# Side-chain replacements in a nanobody against UPF0225 protein ASD62_00080

The target is the bacterial UPF0225 protein ASD62_00080.

Target sequence: MAGTFGVGASGVTAAGDCPCGTGEPYAACCGPLHAGESVATTAEQLMRSRYAAYVRGDAPYLVRTWHPRHRPDPLEVAPDPGWLRLEVLDVVGGGEDDGTGEVEFVATHVDGPLHERSRFVRRAGRWVYLDGVVRD

Starting nanobody, numbered sequentially along the chain: DVQLVESGGGLVQAGGSLRLSCAASGFTFSSSTMYWGRQAPGKGREWVSGIHRDGTPIAYASSVKGRFTISRDNAKNTLYLQMNNLKPEDTALYYCAKRKGRGNAQFYWGQGTQVTVSS

The predicted pose of the binder on its target:
Amino acid sequence: MAGTFGVGASGVTAAGDCPCGTGEPYAACCGPLHAGESVATTAEQLMRSRYAAYVRGDAPYLVRTWHPRHRPDPLEVAPDPGWLRLEVLDVVGGGEDDGTGEVEFVATHVDGPLHERSRFVRRAGRWVYLDGVVRD
Amino acid sequence: DVQLVESGGGLVQAGGSLRLSCAASGFTFSSSTMYWGRQAPGKGREWVSGIHRDGTPIAYASSVKGRFTISRDNAKNTLYLQMNNLKPEDTALYYCAKRKGRGNAQFYWGQGTQVTVSS
Repeated sequence: MAGTFGVGASGVTAAGDCPCGTGEPYAACCGPLHAGESVATTAEQLMRSRYAAYVRGDAPYLVRTWHPRHRPDPLEVAPDPGWLRLEVLDVVGGGEDDGTGEVEFVATHVDGPLHERSRFVRRAGRWVYLDGVVRD
Repeated sequence: DVQLVESGGGLVQAGGSLRLSCAASGFTFSSSTMYWGRQAPGKGREWVSGIHRDGTPIAYASSVKGRFTISRDNAKNTLYLQMNNLKPEDTALYYCAKRKGRGNAQFYWGQGTQVTVSS
């Protein structure tokens, strides 16, 4: 990944809530996951942390949390504060004792919404994103 | 088909300026976030800047902040990069880019326009 863009304070919610929409500060929510200090324990946590990674342009995090058979090649992402909010609509499975999970969400972007139902699997004790179906 | 065609590159002395253009077609330009990236000789591609559909810049790479300005003209389906106070380190092939779809980690890239900055 190329170096971090020089995003101004107004383009990131770092002074307040994590971009993933939990209501917690980034440093207490997705930050430790992105730094590699902890791992997601549920599929929903992984999904929210991957959304925050898209907002921040964190390609390394997206690579290590993507199932390798489904990961785009190349995987390129840029910081995008145009993501305005994330709303989780449904969660099936994906708990701490599950091996699979699904999370359905709507992510609002200035260029239009993304509505997706995403599948997650546990590989070697870690949740990874498998694929998803985009809904209109 | 999505087409992105960059122009405006060339040879310029250090301290000079260039304005790059990217002519876009095959998608609704005025509803899309657009990006500039570059690739210097022997290096990987890096992001330079991005801009929302309303013309608000997203970010600038720290190496170009204060020197480069991204802009767009939605009526002309054209993306711009004004490059001032150019340095030899800015020598690169410059590309405009568009995300293939919402939530998609892949991009459409143009063929690029060469910028060469001599000392």

Every structure and binding outcome here comes from computation, and none has been measured.

1. Problem: Is p.Tyr35Trp/p.Ile58Thr a gain or a loss for binding, compared with the starting nanobody? Solution: A large predicted gain. In CDR1, Tyr35 rests against target Ala78, whereas the broader ring of Trp35 also reaches target Asp80. In CDR2, Thr58 keeps the contact that Ile58 makes with target Pro81. The pose shifts, and binder Trp47 leaves target Phe5. Wider aromatic packing may explain the gain, but neither replacement is tested alone. This candidate becomes the parent, the design on which new candidates are built and against which they are judged.

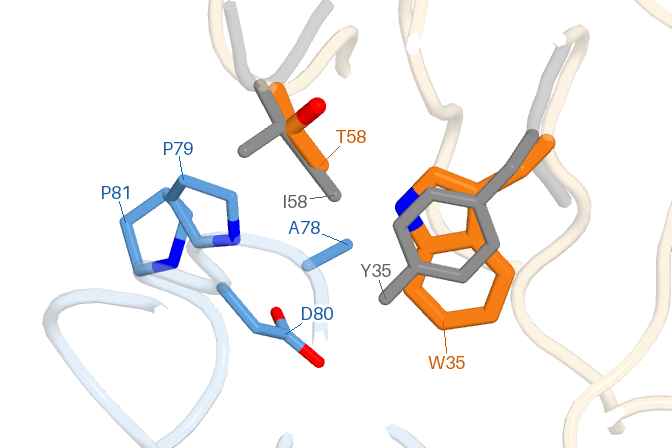
The p.Tyr35Trp/p.Ile58Thr sites near target Ala78, Asp80 and Pro81, with old side chains gray, new ones orange and target residues blue. Here and below, any dashes link polar atoms that lie close in one sampled model; the text goes by what most predictions agree on, which may be fewer bonds.

2. Problem: Does p.Trp35Tyr/p.His52Asn show enhanced affinity over the parent? Solution: No, predicted affinity is greatly diminished. Returning to tyrosine gives up the packing against target Asp80. In CDR2, His52 hydrogen-bonds to that aspartate and lies against target Pro81, Gly82 and Val110, while Asn52 only grazes Val110 in a shifted pose. Both replacements loosen the hold on one target loop, which probably explains the loss. The parent stays.

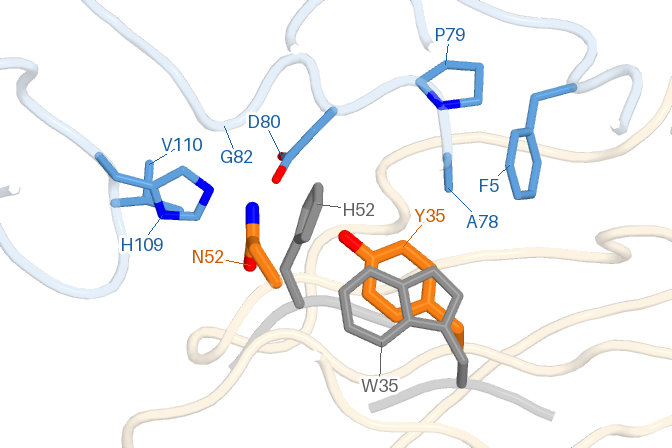
The p.Trp35Tyr/p.His52Asn sites with target Ala78, Asp80, Gly82 and Val110.

3. Problem: Does p.Ser32Asp/p.Thr33Ser favour or disfavour binding? Solution: It strongly disfavours modelled binding and is dropped. Either residue at CDR1 position 32 merely brushes target Asp111, and Ser33 preserves threonine's hydrogen bonds to it. Elsewhere, binder Thr58 loses target Pro81, although binder Arg53 and Ala59 gain contacts. A new carboxylate near target Asp111 could be repelled, but the contacts do not clearly explain so large a loss.

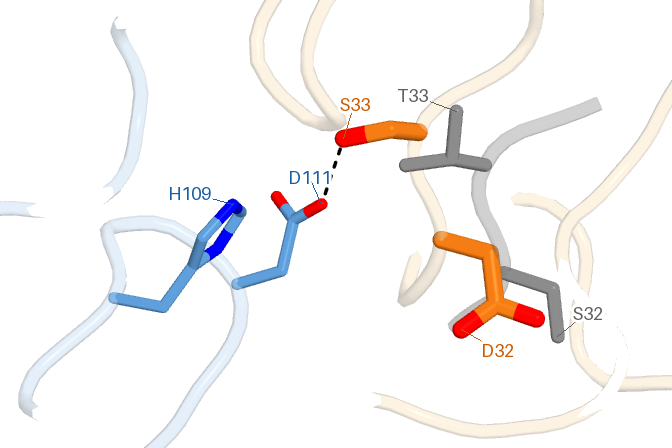
The p.Ser32Asp/p.Thr33Ser sites with target His109 and Asp111.

4. Problem: In your view, is p.Ser32Tyr/p.His52Asn a gain or a loss? Solution: A loss, as computed, so the parent stands. Despite its size, Tyr32 engages target Asp111 no more than serine does. Asn52 keeps target Val110 but lacks histidine's hydrogen bond to target Asp80 and its packing with Pro81 and Gly82. New contacts from binder Trp47 and Ala59 to target Phe5 apparently cannot compensate.

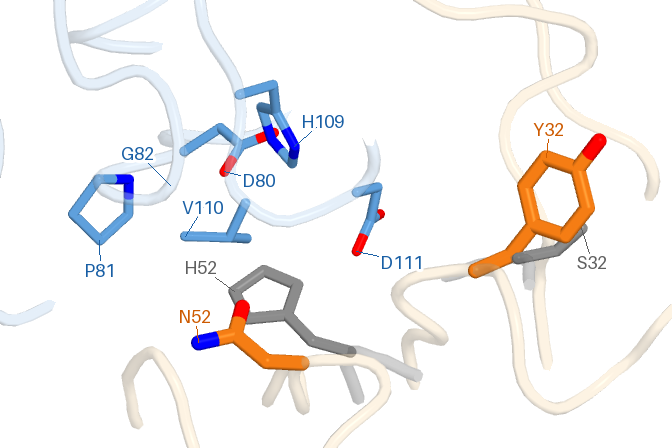
The p.Ser32Tyr/p.His52Asn sites with target Asp80, Pro81, Val110 and Asp111.

5. Problem: Is affinity enhanced in p.Trp35Tyr/p.Gln106Phe? Solution: No, it is predicted to be much diminished, and the candidate is set aside. In the parent, Trp35 covers target Ala78 and Asp80, while CDR3 Gln106 lies against target Pro72 and hydrogen-bonds to the backbone of Asp73 and Pro74. A phenylalanine side chain cannot form such bonds. The candidate has no reliable placement on the target, however, so its own contacts are unknown.

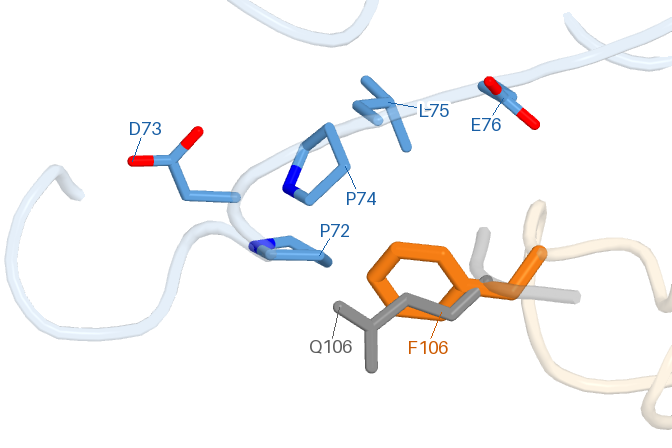
The p.Gln106Phe site with target Pro72, Asp73 and Pro74.

6. Problem: Would you expect p.Thr33Glu/p.Thr58Ala to favour or disfavour binding? Solution: It disfavours predicted binding and is not kept. Thr33 hydrogen-bonds to target Asp111, whereas Glu33 only leans on it and brings negative charge close to both target Asp80 and Asp111. Ala58 trades target Pro81 for a backbone hydrogen bond with target Gly3, and several other contacts rearrange. Charge repulsion is a plausible cause, though the two replacements cannot be separated.

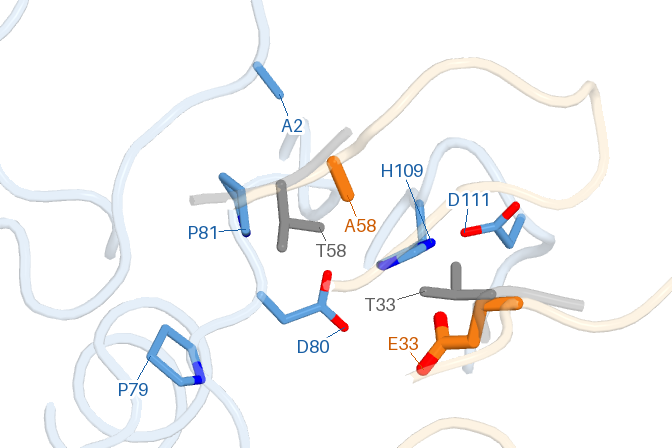
The p.Thr33Glu/p.Thr58Ala sites with target Asp80, Pro81 and Asp111.

7. Problem: Would you call p.His52Met/p.Arg102Ser a gain or a loss? Solution: A large computed loss, leaving the parent in place. Met52 hardly reaches target Gly82 and forfeits histidine's bond to target Asp80. In CDR3, Arg102 hydrogen-bonds to the target backbone at Asp111, Gly112 and Pro113, a task suited to its long reach and multiple donors. The short Ser102 only touches target Leu114. Either replacement could account for much of the damage.

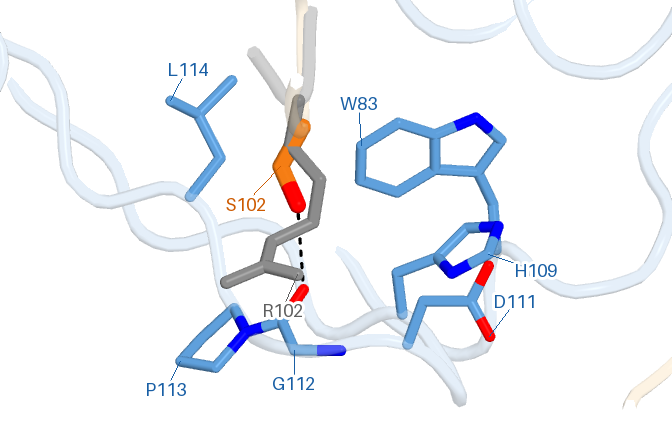
The p.Arg102Ser site with target Asp111, Gly112, Pro113 and Leu114.

8. Problem: Does p.His52Asn/p.Gly103Phe have higher affinity than the parent? Solution: No, its modelled affinity is lower, and it is discarded. In CDR3, Phe103 settles against target Trp83, His109 and Leu114, where glycine makes scant contact. Asn52 bonds to the backbone of target Gly82 and keeps Val110, but loses Asp80 and Pro81. Among other rearrangements, binder Ala105 leaves target Trp66 and Leu75. The added aromatic packing seems insufficient to offset these losses.

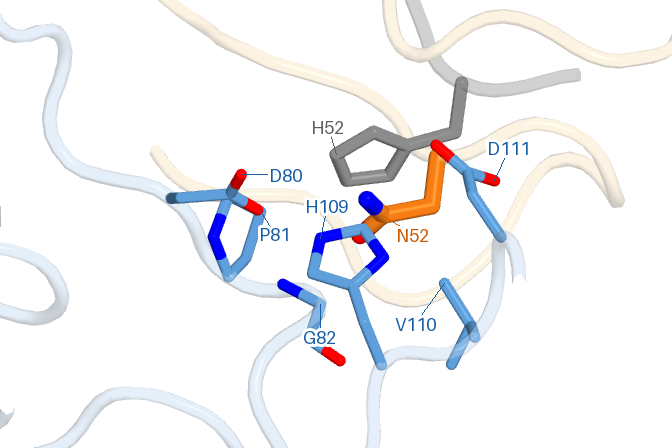
The p.His52Asn site with target Asp80, Pro81, Gly82 and Val110.

9. Problem: Is binding favoured or disfavoured by p.Gly103Asp/p.Ala105Thr? Solution: It is heavily disfavoured in the prediction, so the parent remains. Asp103 finds no stable partner, whereas glycine skims target Tyr54, Trp83 and Leu114. Thr105 retains alanine's packing with target Trp66 and Leu75 and its backbone bond to Glu76, and adds target Tyr54. Nearby, binder Arg102 and Gln106 lose bonds to target Asp111 and Asp73, respectively. A charge beside largely nonpolar residues, or the branched threonine, may unsettle CDR3.

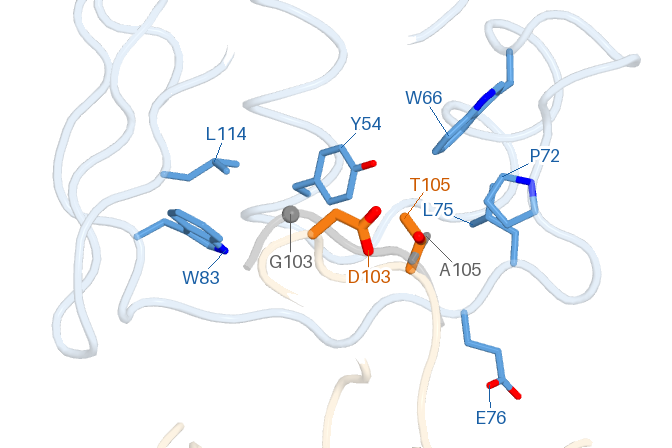
The p.Gly103Asp/p.Ala105Thr sites with target Tyr54, Trp66, Leu75, Trp83 and Leu114.

10. Problem: Does p.Met34Ile/p.Arg99Gln strike you as a gain or a loss? Solution: A predicted gain, and this candidate becomes the parent. Neither residue at CDR1 position 34 makes lasting contact with the target. In CDR3, Gln99 gives up arginine's salt bridge to target Asp80 and forms nothing in its place. Meanwhile, binder Arg53 moves its backbone-directed bonding from target Val110 to Asp111, and binder Arg102 gains packing against that aspartate. The benefit may therefore be indirect, and it cannot be assigned to either replacement.

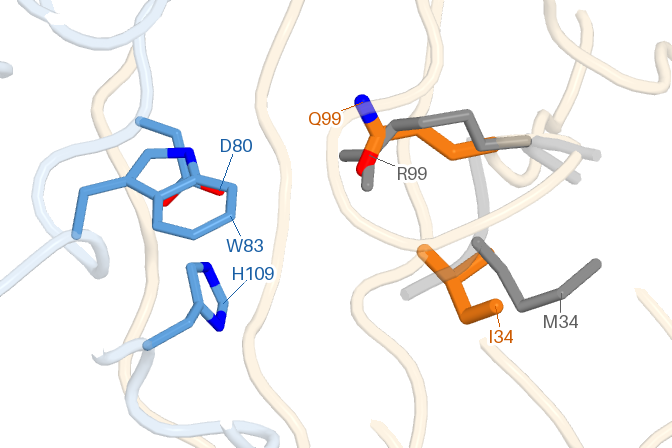
The p.Met34Ile/p.Arg99Gln sites with target Asp80, Trp83 and His109.

11. Problem: Does p.Arg53Tyr/p.Arg102Gln enhance affinity over the new parent? Solution: No, computed affinity falls sharply, and the candidate is dropped. Both parent arginines press against target Asp111 and bond to its backbone, and Arg102 also reaches target Trp83 and Gly112 through Leu114. No trustworthy pose emerges for the candidate. Removing both positive, hydrogen-donating groups beside an acidic residue is a likely cause.

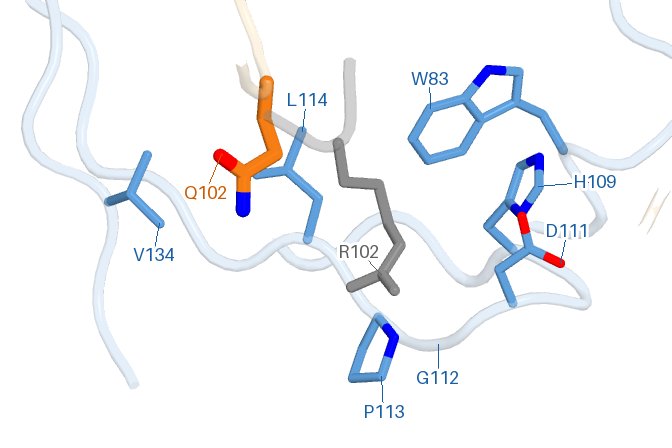
The p.Arg102Gln site, with the candidate laid onto the parent's pose, near target Trp83, Asp111 and Leu114.

12. Problem: Does p.Trp35Thr/p.His52Met work for or against binding? Solution: Strongly against it, by prediction, so the parent is retained. The small Thr35 no longer spans the gap to target Ala78 and Asp80, and Met52 keeps only target Val110 from histidine's partners. Binder Trp47, in the framework, also loses its bond to the backbone of target Val77. As in candidate 2, the rings at positions 35 and 52 appear hard to replace.

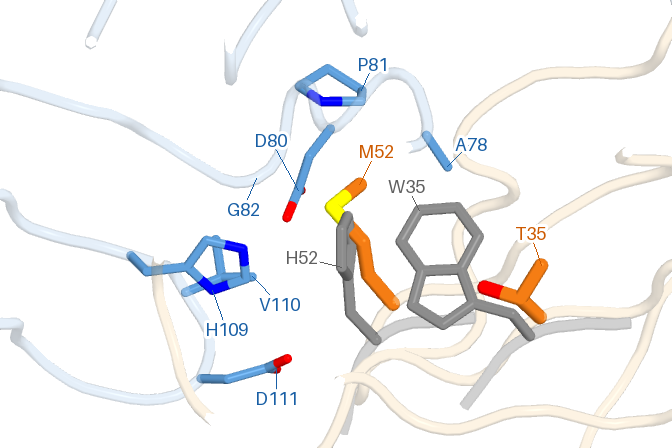
The p.Trp35Thr/p.His52Met sites with target Ala78, Asp80, Pro81 and Val110.

13. Problem: Is p.Ser31His/p.Phe107Arg a gain or a loss for binding? Solution: A large modelled loss, and it is not carried forward. In the parent, CDR1 Ser31 scarcely meets target Asp111, while CDR3 Phe107 lies against target Glu76 and bonds to it through its own backbone. Arginine might seem a natural partner for glutamate, but the candidate cannot be placed with confidence. No new contacts are available to show which replacement is responsible.

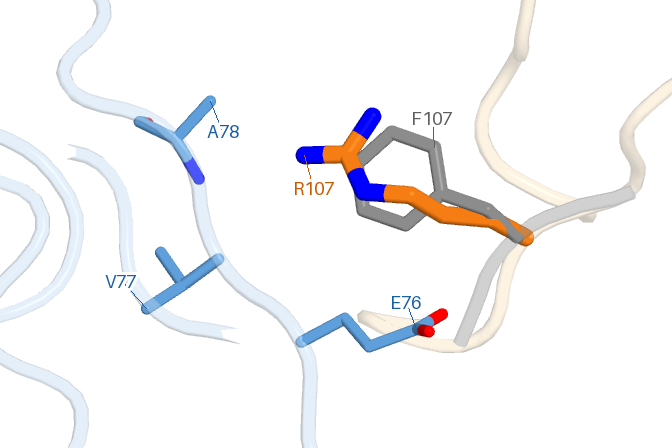
The p.Phe107Arg site, with the candidate laid onto the parent's pose, near target Glu76, Val77 and Ala78.

14. Problem: Does p.Arg102Gly/p.Phe107His show enhanced affinity? Solution: No, expected affinity is far lower, and the parent stays. Without a side chain, Gly102 holds none of arginine's contacts with target Trp83 and Asp111 through Leu114. The nanobody adopts a different pose, where His107 shares a backbone bond with target Glu76, touches Val77, and both contacts and bonds to Ala78 and Asp80. These additions apparently count for less than what is lost.

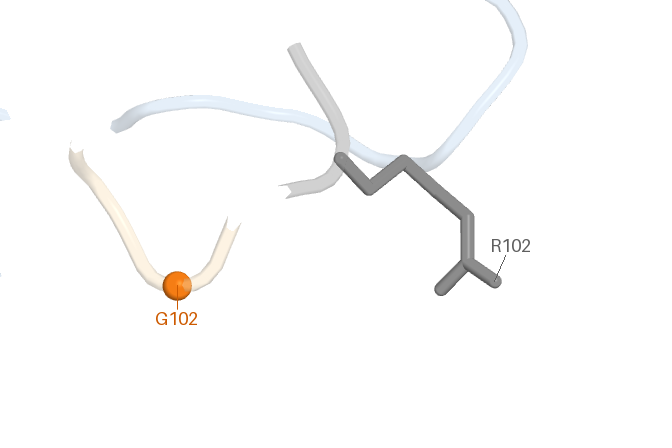
The p.Arg102Gly site, with the parent laid onto the new pose and no target residue close enough to draw.

15. Problem: Does p.Arg102Ser/p.Ala105Lys favour or disfavour binding? Solution: It strongly disfavours predicted binding and is rejected. No dependable pose is found, so the explanation rests on the parent. Serine is probably too short to reproduce the bonds from Arg102 to the target backbone. Ala105 nestles against target Tyr54, Trp66 and Leu75, a largely nonpolar patch that may poorly accommodate a long, charged lysine.

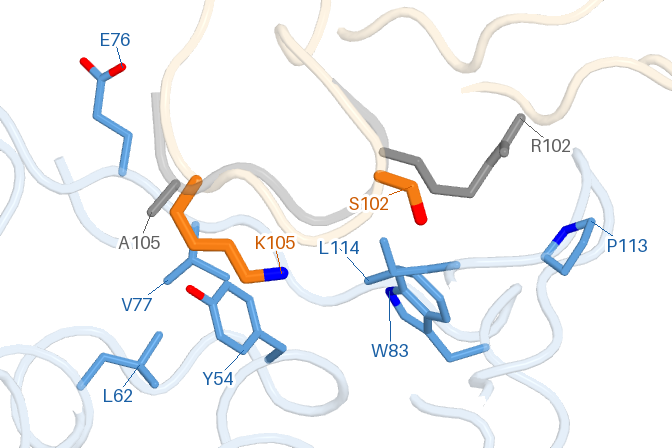
The p.Arg102Ser/p.Ala105Lys sites, with the candidate laid onto the parent's pose, near target Tyr54, Glu76, Trp83 and Leu114.

The best design overall is candidate 10, carrying p.Met34Ile/p.Tyr35Trp/p.Ile58Thr/p.Arg99Gln. It is predicted to bind far better than the starting nanobody, and its interface is modelled with confidence.

Final sequence: DVQLVESGGGLVQAGGSLRLSCAASGFTFSSSTIWWGRQAPGKGREWVSGIHRDGTPTAYASSVKGRFTISRDNAKNTLYLQMNNLKPEDTALYYCAKQKGRGNAQFYWGQGTQVTVSS

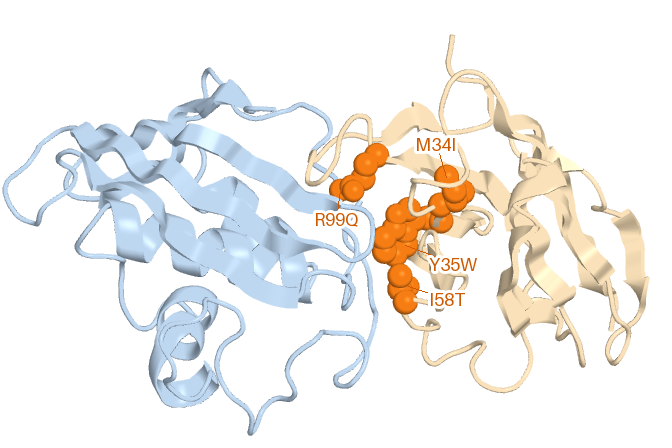
The whole final complex, with the target pale blue, the binder pale orange and side chains that differ from the start as orange spheres.

The predictions favour a binder that grips two target stretches, Pro72 through Trp83 and Val110 through Leu114. For the first, they favour a broad aromatic tryptophan at binder position 35 and a histidine at 52 that both packs and hydrogen-bonds to target Asp80. Binder Thr58, a small Ala105, a polar Gln106 and an aromatic Phe107 complete this side, with the untested framework residues Trp47 and Trp109. For the second, they favour a small, neutral hydrogen-bonding threonine at binder position 33 and arginines at 53 and 102 that engage the target backbone. The salt bridge from binder position 99 appears dispensable, at least alongside Ile34.

The predictions argue against acidic side chains at binder positions 32, 33 and 103, smaller residues at 35, replacing His52 or Arg102, and long, positively charged residues at 105 or 107. Because every candidate changes two residues, each of these preferences is an inference from paired replacements.